# Designing a nanobody against a SLAP domain-containing protein

How can a binder grip a surface where greasy side chains lie among polar and charged ones? This site, on a SLAP domain-containing protein from Bacilli, mixes leucine and isoleucine with glutamine, histidine and lysine across strands and loops. Covering nonpolar groups is generally favorable, but a polar group that loses its water needs another partner.

All structures and binding effects here come from computation, and only experiments could confirm them.

Target sequence: MTQTLQFEAAWDKTIANKDREKIKQEFIRVKENLSKEEKIQFTTLGHAINHKGELLVTVLVHNTSNSDFTFHHDTIQYHANGELIAGHIFTIPRLVIEKETSIPWTFIFPKQQILKKEIPSNGVILINKTSISGGFPSSTTDR

Starting nanobody: DVQLVESGGGLVQPGGSLRLSCAASESIFSNKLMAWYRQGPGEQRELVAVIFPKDETGYADSVKGRFTISRDNAKNMVYLLMSNLRPEDTAVYYCNRNNEDPWGQGTQVTVSS

Folding the sequences together gives this model.
């Protein structure tokens, strides 16, 4: 496994040292167990509600593939305790995740995309979910 | 250039039912989430129900068990079946993709005894 950790330029300039070390420790903890069959995977680092009522979900985004990845009209869902909390379509052209690279990112769900008033801890991010039963997607990323 | 047209609203008594329809001028539903929102007088627009490309659905707690979102991609239609309506469901209802322009004019639902 040659997975590396990077920080997006604006993040890199503003992140507090203690937060940087926490993210690095979490990356080290998970990197050896990342799936090779899933090209884009997520590790949740935390969530918050800001003063506008937006849901901020901070994750490590893991690109375990051999090609660069950028979010382009990707459906992102946040689930907690088996329930859908929020869903939104994201296009993030400034975030290019290089091959075999993990990077922290915060998804911001507009207030109007949130289904629940109370948001449990320990939620997970899913990208382009294709099955309600939790089975493998019937098609890969080309759909 | 996409146009969204909501219809099916009206005046109903508490406990009644309505079926709202959302027509799109173009085929925009099959690869996107679609949702119903509502806005009461003096309130911000809030999410009511969402449907995803493979027909997974989600509902606000205030309507769960009473409302059902569905769609017909061949007809470019999204629906909201509302049952057991309550006075607090009174609002203008809008359909939208991802909470983005353009918006339709909405359809008024009024629940009053």

Residues are numbered sequentially along each chain, not by an antibody scheme. At the start, the binder's L33 and N98 meet target H88 and I89, while its F52 and E56 lie by target Q77. Binder framework residues Y37, L47 and D61 contact the target loop from Q112 to K116. Every substitution is in the binder, and each mutant is compared with the working design, the best so far.

1. What does P53I in CDR2 do? It is predicted to strengthen binding and joins the working design. Proline has no steady target contact, and isoleucine only grazes target K129. Elsewhere, binder R97 replaces binder K32 against target I89. These small changes explain little, though removing proline's ring may let the loop settle more comfortably.

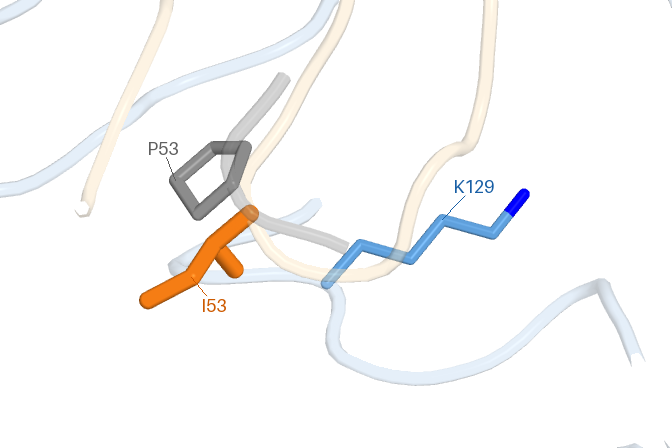
P53I beside target K129, with the old side chain gray, the new one orange and target residues blue. Dashes in these pictures mark polar contacts in a single prediction; the text follows the consensus of the predictions, so the two can differ.

2. What follows from I53R and E56T together in CDR2? They are predicted to weaken binding greatly, and no reliable bound arrangement emerges. Binder E56 normally hydrogen bonds to target Q77 and forms a salt bridge with target K129. Threonine removes that negative charge while arginine adds a positive one near the lysine. Either could be responsible.

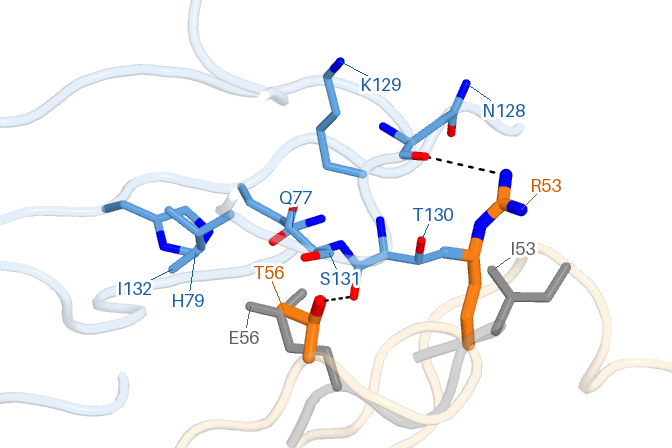
I53R and E56T near target Q77, H79 and N128 through I132.

3. How does L33Y in CDR1 fare? Predicted binding is much weaker, and the nanobody cannot be placed with confidence. Leucine packs against target H88 and I89, where the longer, rigid tyrosine may not fit.

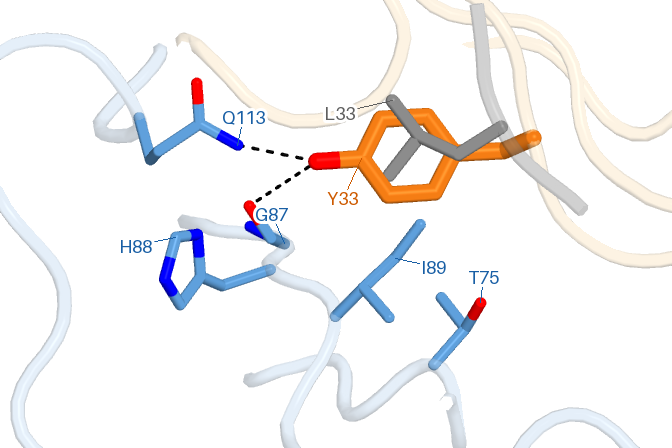
L33Y with target T75, G87, H88, I89 and Q113.

4. What comes of M34L in CDR1 with K54N in CDR2? The pair is predicted to strengthen binding, and both are kept. Position 34 makes no steady target contact either way. Asparagine retains lysine's packing against target T130 and adds hydrogen bonds to the backbone of target K129 and S131, while binder R97 leaves target I89. A short amide suits exposed backbone, making K54N the likelier contributor, though it is not tested alone.

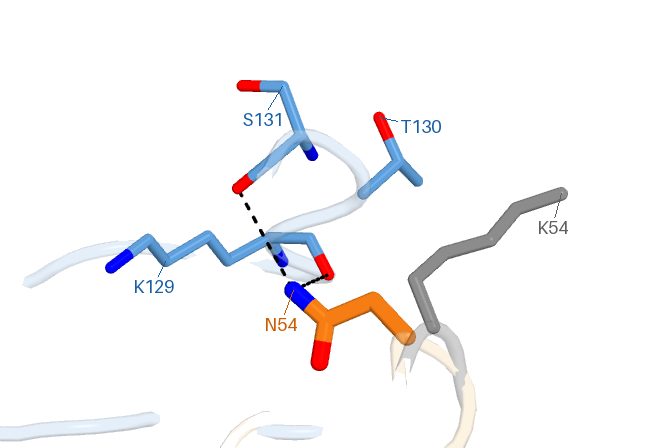
K54N beside target K129, T130 and S131.

5. What is the effect of N98H in CDR3? It is predicted to weaken binding sharply. Asparagine hydrogen bonds to target H88, Q113 and the backbone of I89. Histidine still packs against H88 and I89 but makes none of those bonds, presumably because its ring holds donor and acceptor atoms in different places.

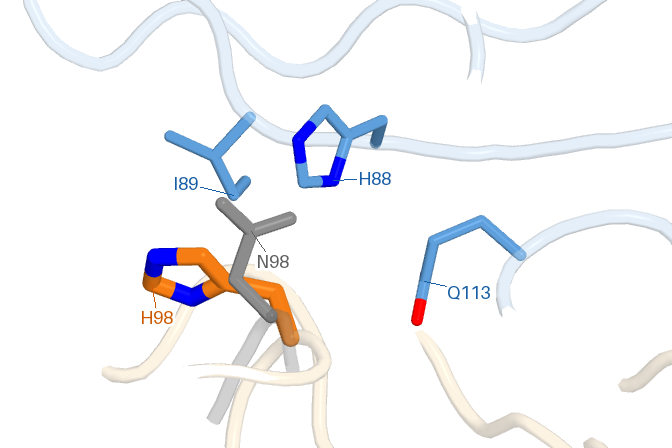
N98H with target H88, I89 and Q113.

6. Where does G58S in CDR2 lead? Binding is predicted to weaken greatly, with no dependable model of the complex. Glycine only brushes target L84 and L115. There may be no room for a side chain beside these leucines, or the binder may need a backbone shape that glycine adopts most easily.

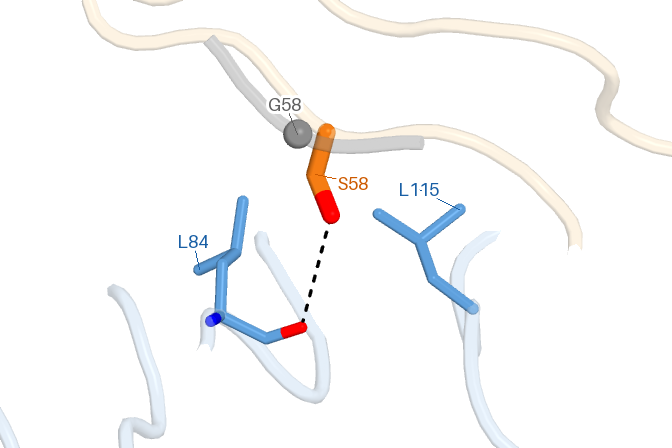
G58S beside target L84 and L115.

7. What about F52Q in CDR2? Predicted binding weakens severely, and the binder's placement becomes uncertain. Phenylalanine lies across target T75, Q77, L84 and G87. Glycine's lack of a side chain probably leaves a shallow bed that a flat ring covers better than a flexible, polar glutamine.

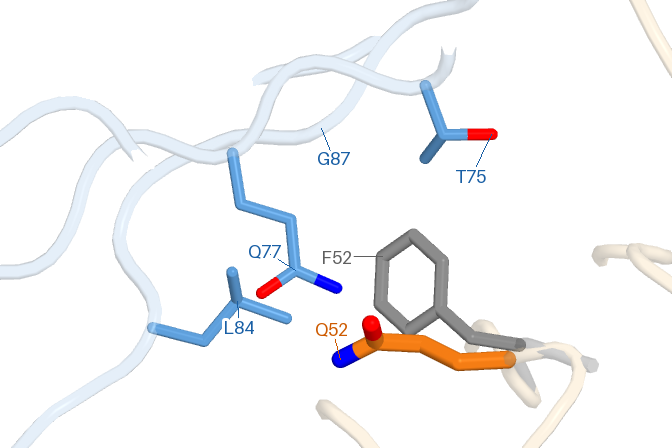
F52Q laid onto the earlier design's pose, with target T75, Q77, L84 and G87.

8. How do F29A in CDR1, D55G in CDR2 and D101E in CDR3 act together? They are predicted to strengthen binding, and all three enter the working design. None of the old residues contacts the target steadily, and among the new ones only G55 reaches it, grazing S133. The contacts do not explain the gain or single out one substitution.

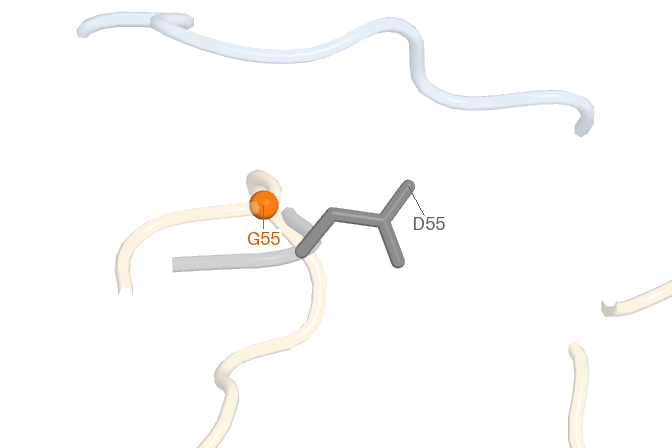
D55G, with no target residue close enough to be drawn.

9. What happens with N31I in CDR1 and E56V in CDR2? This mutant is predicted to weaken binding. Position 31 has no steady target contact before or after. Valine merely skims target Q77 and H79, giving up glutamate's hydrogen bond to Q77 and salt bridge to K129. That is the probable cost, although N31I could also have an effect.

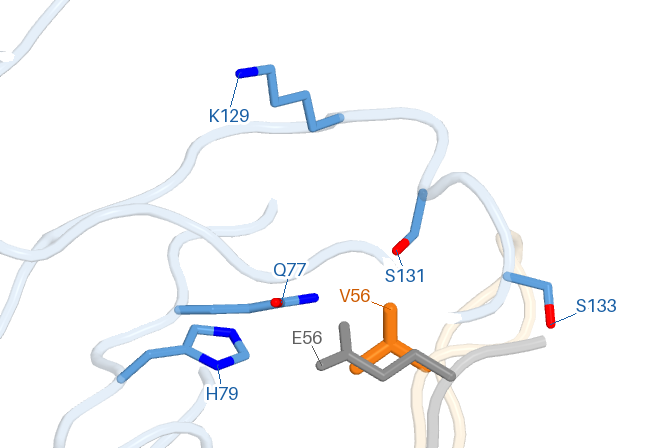
E56V with target Q77, H79, K129, S131 and S133.

10. What does E56T do by itself? It is predicted to weaken binding greatly. Threonine just reaches target Q77, and both the hydrogen bond and the salt bridge disappear. Binder K32 and N54 gain packing against target H73 and K129 respectively, while binder Y37 leaves target Q112. Being polar is apparently insufficient without glutamate's reach and charge. This substitution alone could also account for the loss in mutant 2.

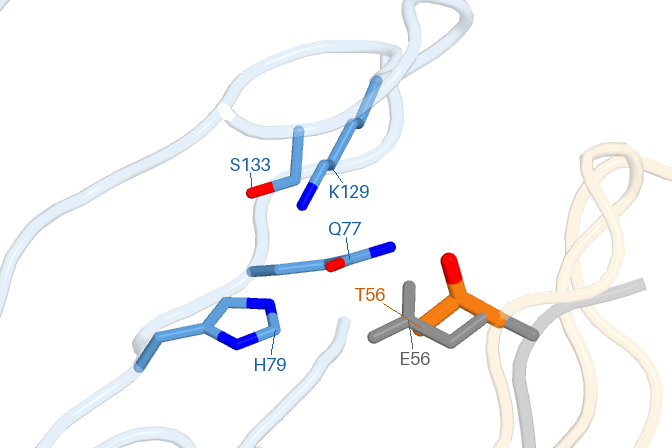
E56T with target Q77, H79, K129 and S133.

11. How does E56Y combine with G58V in CDR2? Much weaker binding is predicted, with no trustworthy placement on the target. Tyrosine has reach but no charge to offer target K129, and valine may crowd target L84 and L115. Their shares cannot be separated.

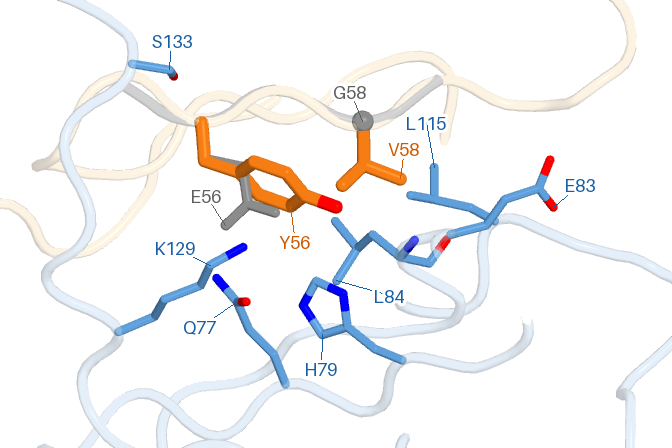
E56Y and G58V laid onto the earlier design's pose, with target Q77, H79, E83, L84, L115 and K129.

12. What results from L33A in CDR1? It is predicted to weaken binding severely. Alanine loses target H88 and hardly reaches I89. New packing by binder K32, D61 and N99, against target H73, K116 and Q112 respectively, does not compensate. Taken with L33Y, this suggests a space suited to leucine's size and shape.

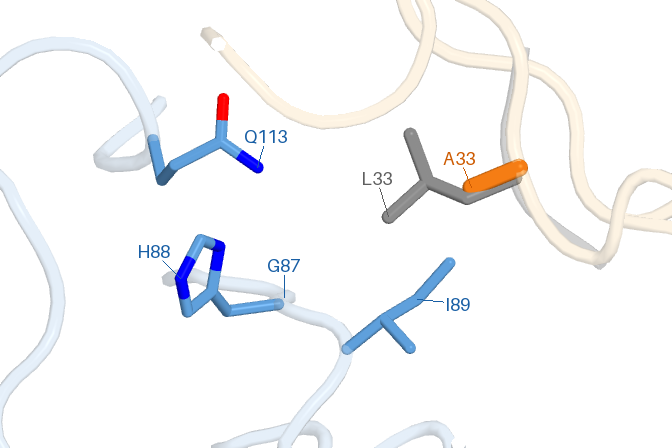
L33A with target G87, H88, I89 and Q113.

13. What do I53L and N54K in CDR2 do alongside N99R in CDR3? Predicted binding weakens greatly. Position 53 has no steady contact here with either residue. Lysine at 54 packs against target T130 but forfeits the backbone hydrogen bonds to K129 and S131. Arginine at 99 keeps target Q113 and adds Q112, which binder Y37 loses. Binder D61 packs against target K116 but also nears the like-charged target E83. Losing the backbone bonds fits the reading of mutant 4, though several causes are possible.

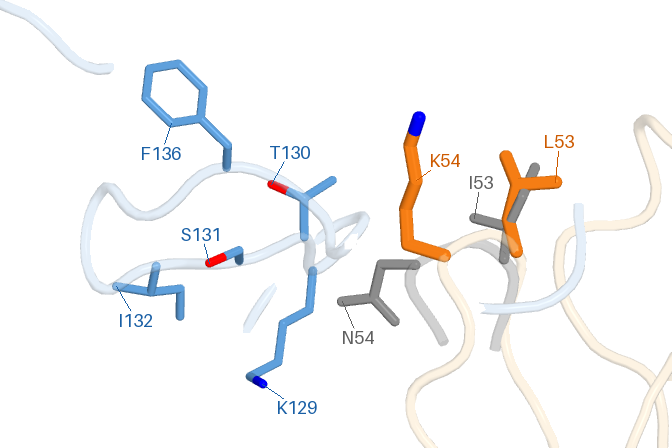
N54K and I53L with target K129 through I132 and F136.

14. How does N98D in CDR3 compare? It is predicted to weaken binding sharply. Aspartate keeps only the packing against target I89 and loses all of asparagine's hydrogen bonds. Binder N99 takes up a bond to target H88, but binder L33 loses both H88 and I89. Aspartate has nearly the same shape as asparagine, yet is charged and lacks a side-chain donor. Together with N98H, this points to a need for the neutral amide.

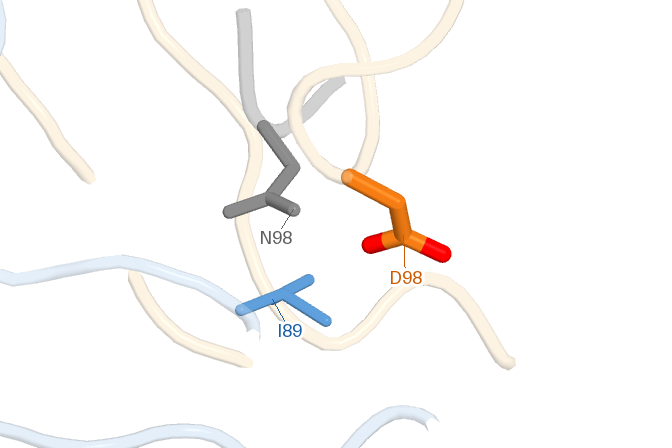
N98D with target I89, the old binder laid onto the new pose.

15. What follows from E56V with Y59L in CDR2? Binding is predicted to be far weaker. Valine again gives up the bonds to target Q77 and K129, only skimming K129 and T130. Where tyrosine brushes target L115 and K116, L59 forms a backbone hydrogen bond to K116. The drop exceeds that of mutant 9, so the accompanying substitutions seem to matter too.

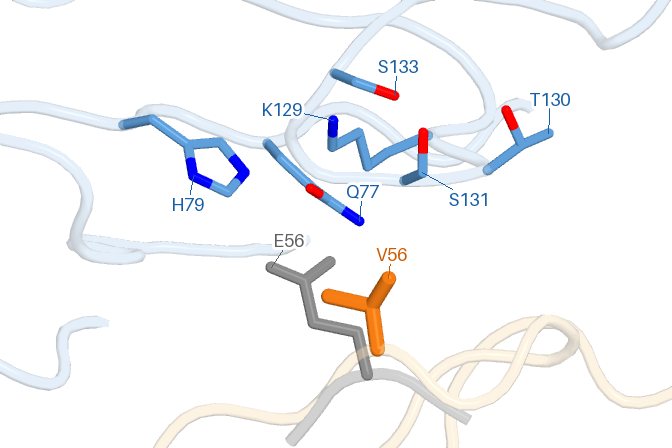
E56V with target Q77, H79, K129, T130, S131 and S133.

16. What is the effect of Y59F in CDR2? It is predicted to leave binding about unchanged, so the working design keeps tyrosine. Phenylalanine makes the same light contact with target L115 and K116 and also grazes D142, while binder K32 gains packing against target H73. The hydroxyl appears to contribute little.

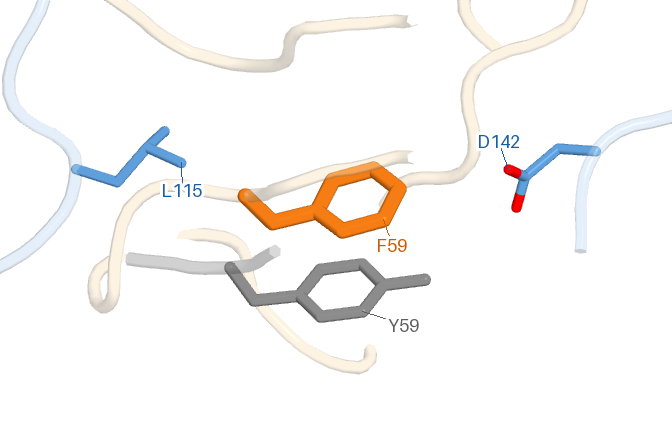
Y59F with target L115 and D142.

17. What comes of F52M, E56T and G58W, all in CDR2? They are predicted to weaken binding greatly, and no convincing complex is modelled. The mutant removes the ring over target L84 and G87, drops the charge facing target K129, and adds bulk beside target L115. E56T is already costly alone, so the other two cannot be judged individually.

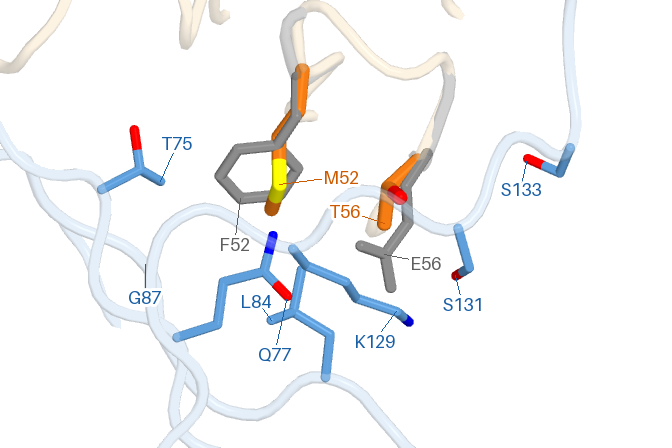
F52M and E56T laid onto the earlier design's pose, with target T75, Q77, L84, G87, K129, S131 and S133.

The best design overall is mutant 8, which carries F29A, M34L, P53I, K54N, D55G and D101E. Its interface is modelled with confidence, and its predicted binding is far stronger than that of the starting nanobody.

Final sequence: DVQLVESGGGLVQPGGSLRLSCAASESIASNKLLAWYRQGPGEQRELVAVIFINGETGYADSVKGRFTISRDNAKNMVYLLMSNLRPEDTAVYYCNRNNEEPWGQGTQVTVSS

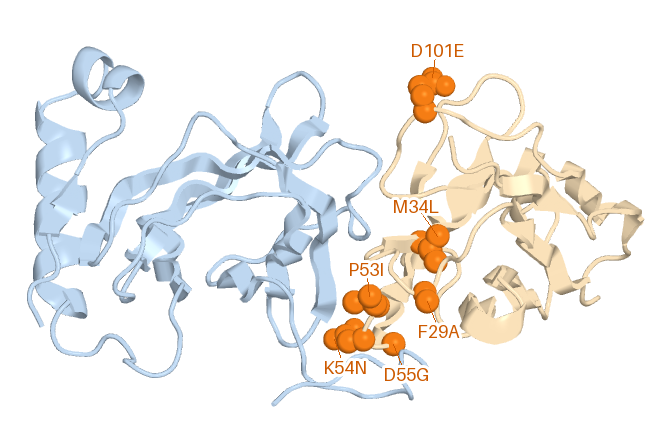
The whole final complex, with the target pale blue, the binder pale orange and side chains that differ from the start as orange spheres.

For this target, the predictions favor closely fitted nonpolar side chains next to precisely placed polar ones. The binder is best served by leucine at 33 against target H88 and I89, phenylalanine at 52 over target T75, Q77, L84 and G87, and glycine at 58 beside target L84 and L115. Glutamate at 56 pairs with target Q77 and K129, and asparagine at 98 bonds to target H88, I89 and Q113. Asparagine at 54 is probably useful for binding the backbone of target K129 and S131. Binder Y37, L47 and D61 hold the target's Q112 to K116 loop in the final model, though their importance is untested, and position 59 accepts tyrosine or phenylalanine.

The predictions argue against a much larger or smaller residue at 33, a flexible polar one at 52, loss of the long acidic side chain at 56, even a small side chain at 58, and replacing the amide at 98 with a ring or a charge.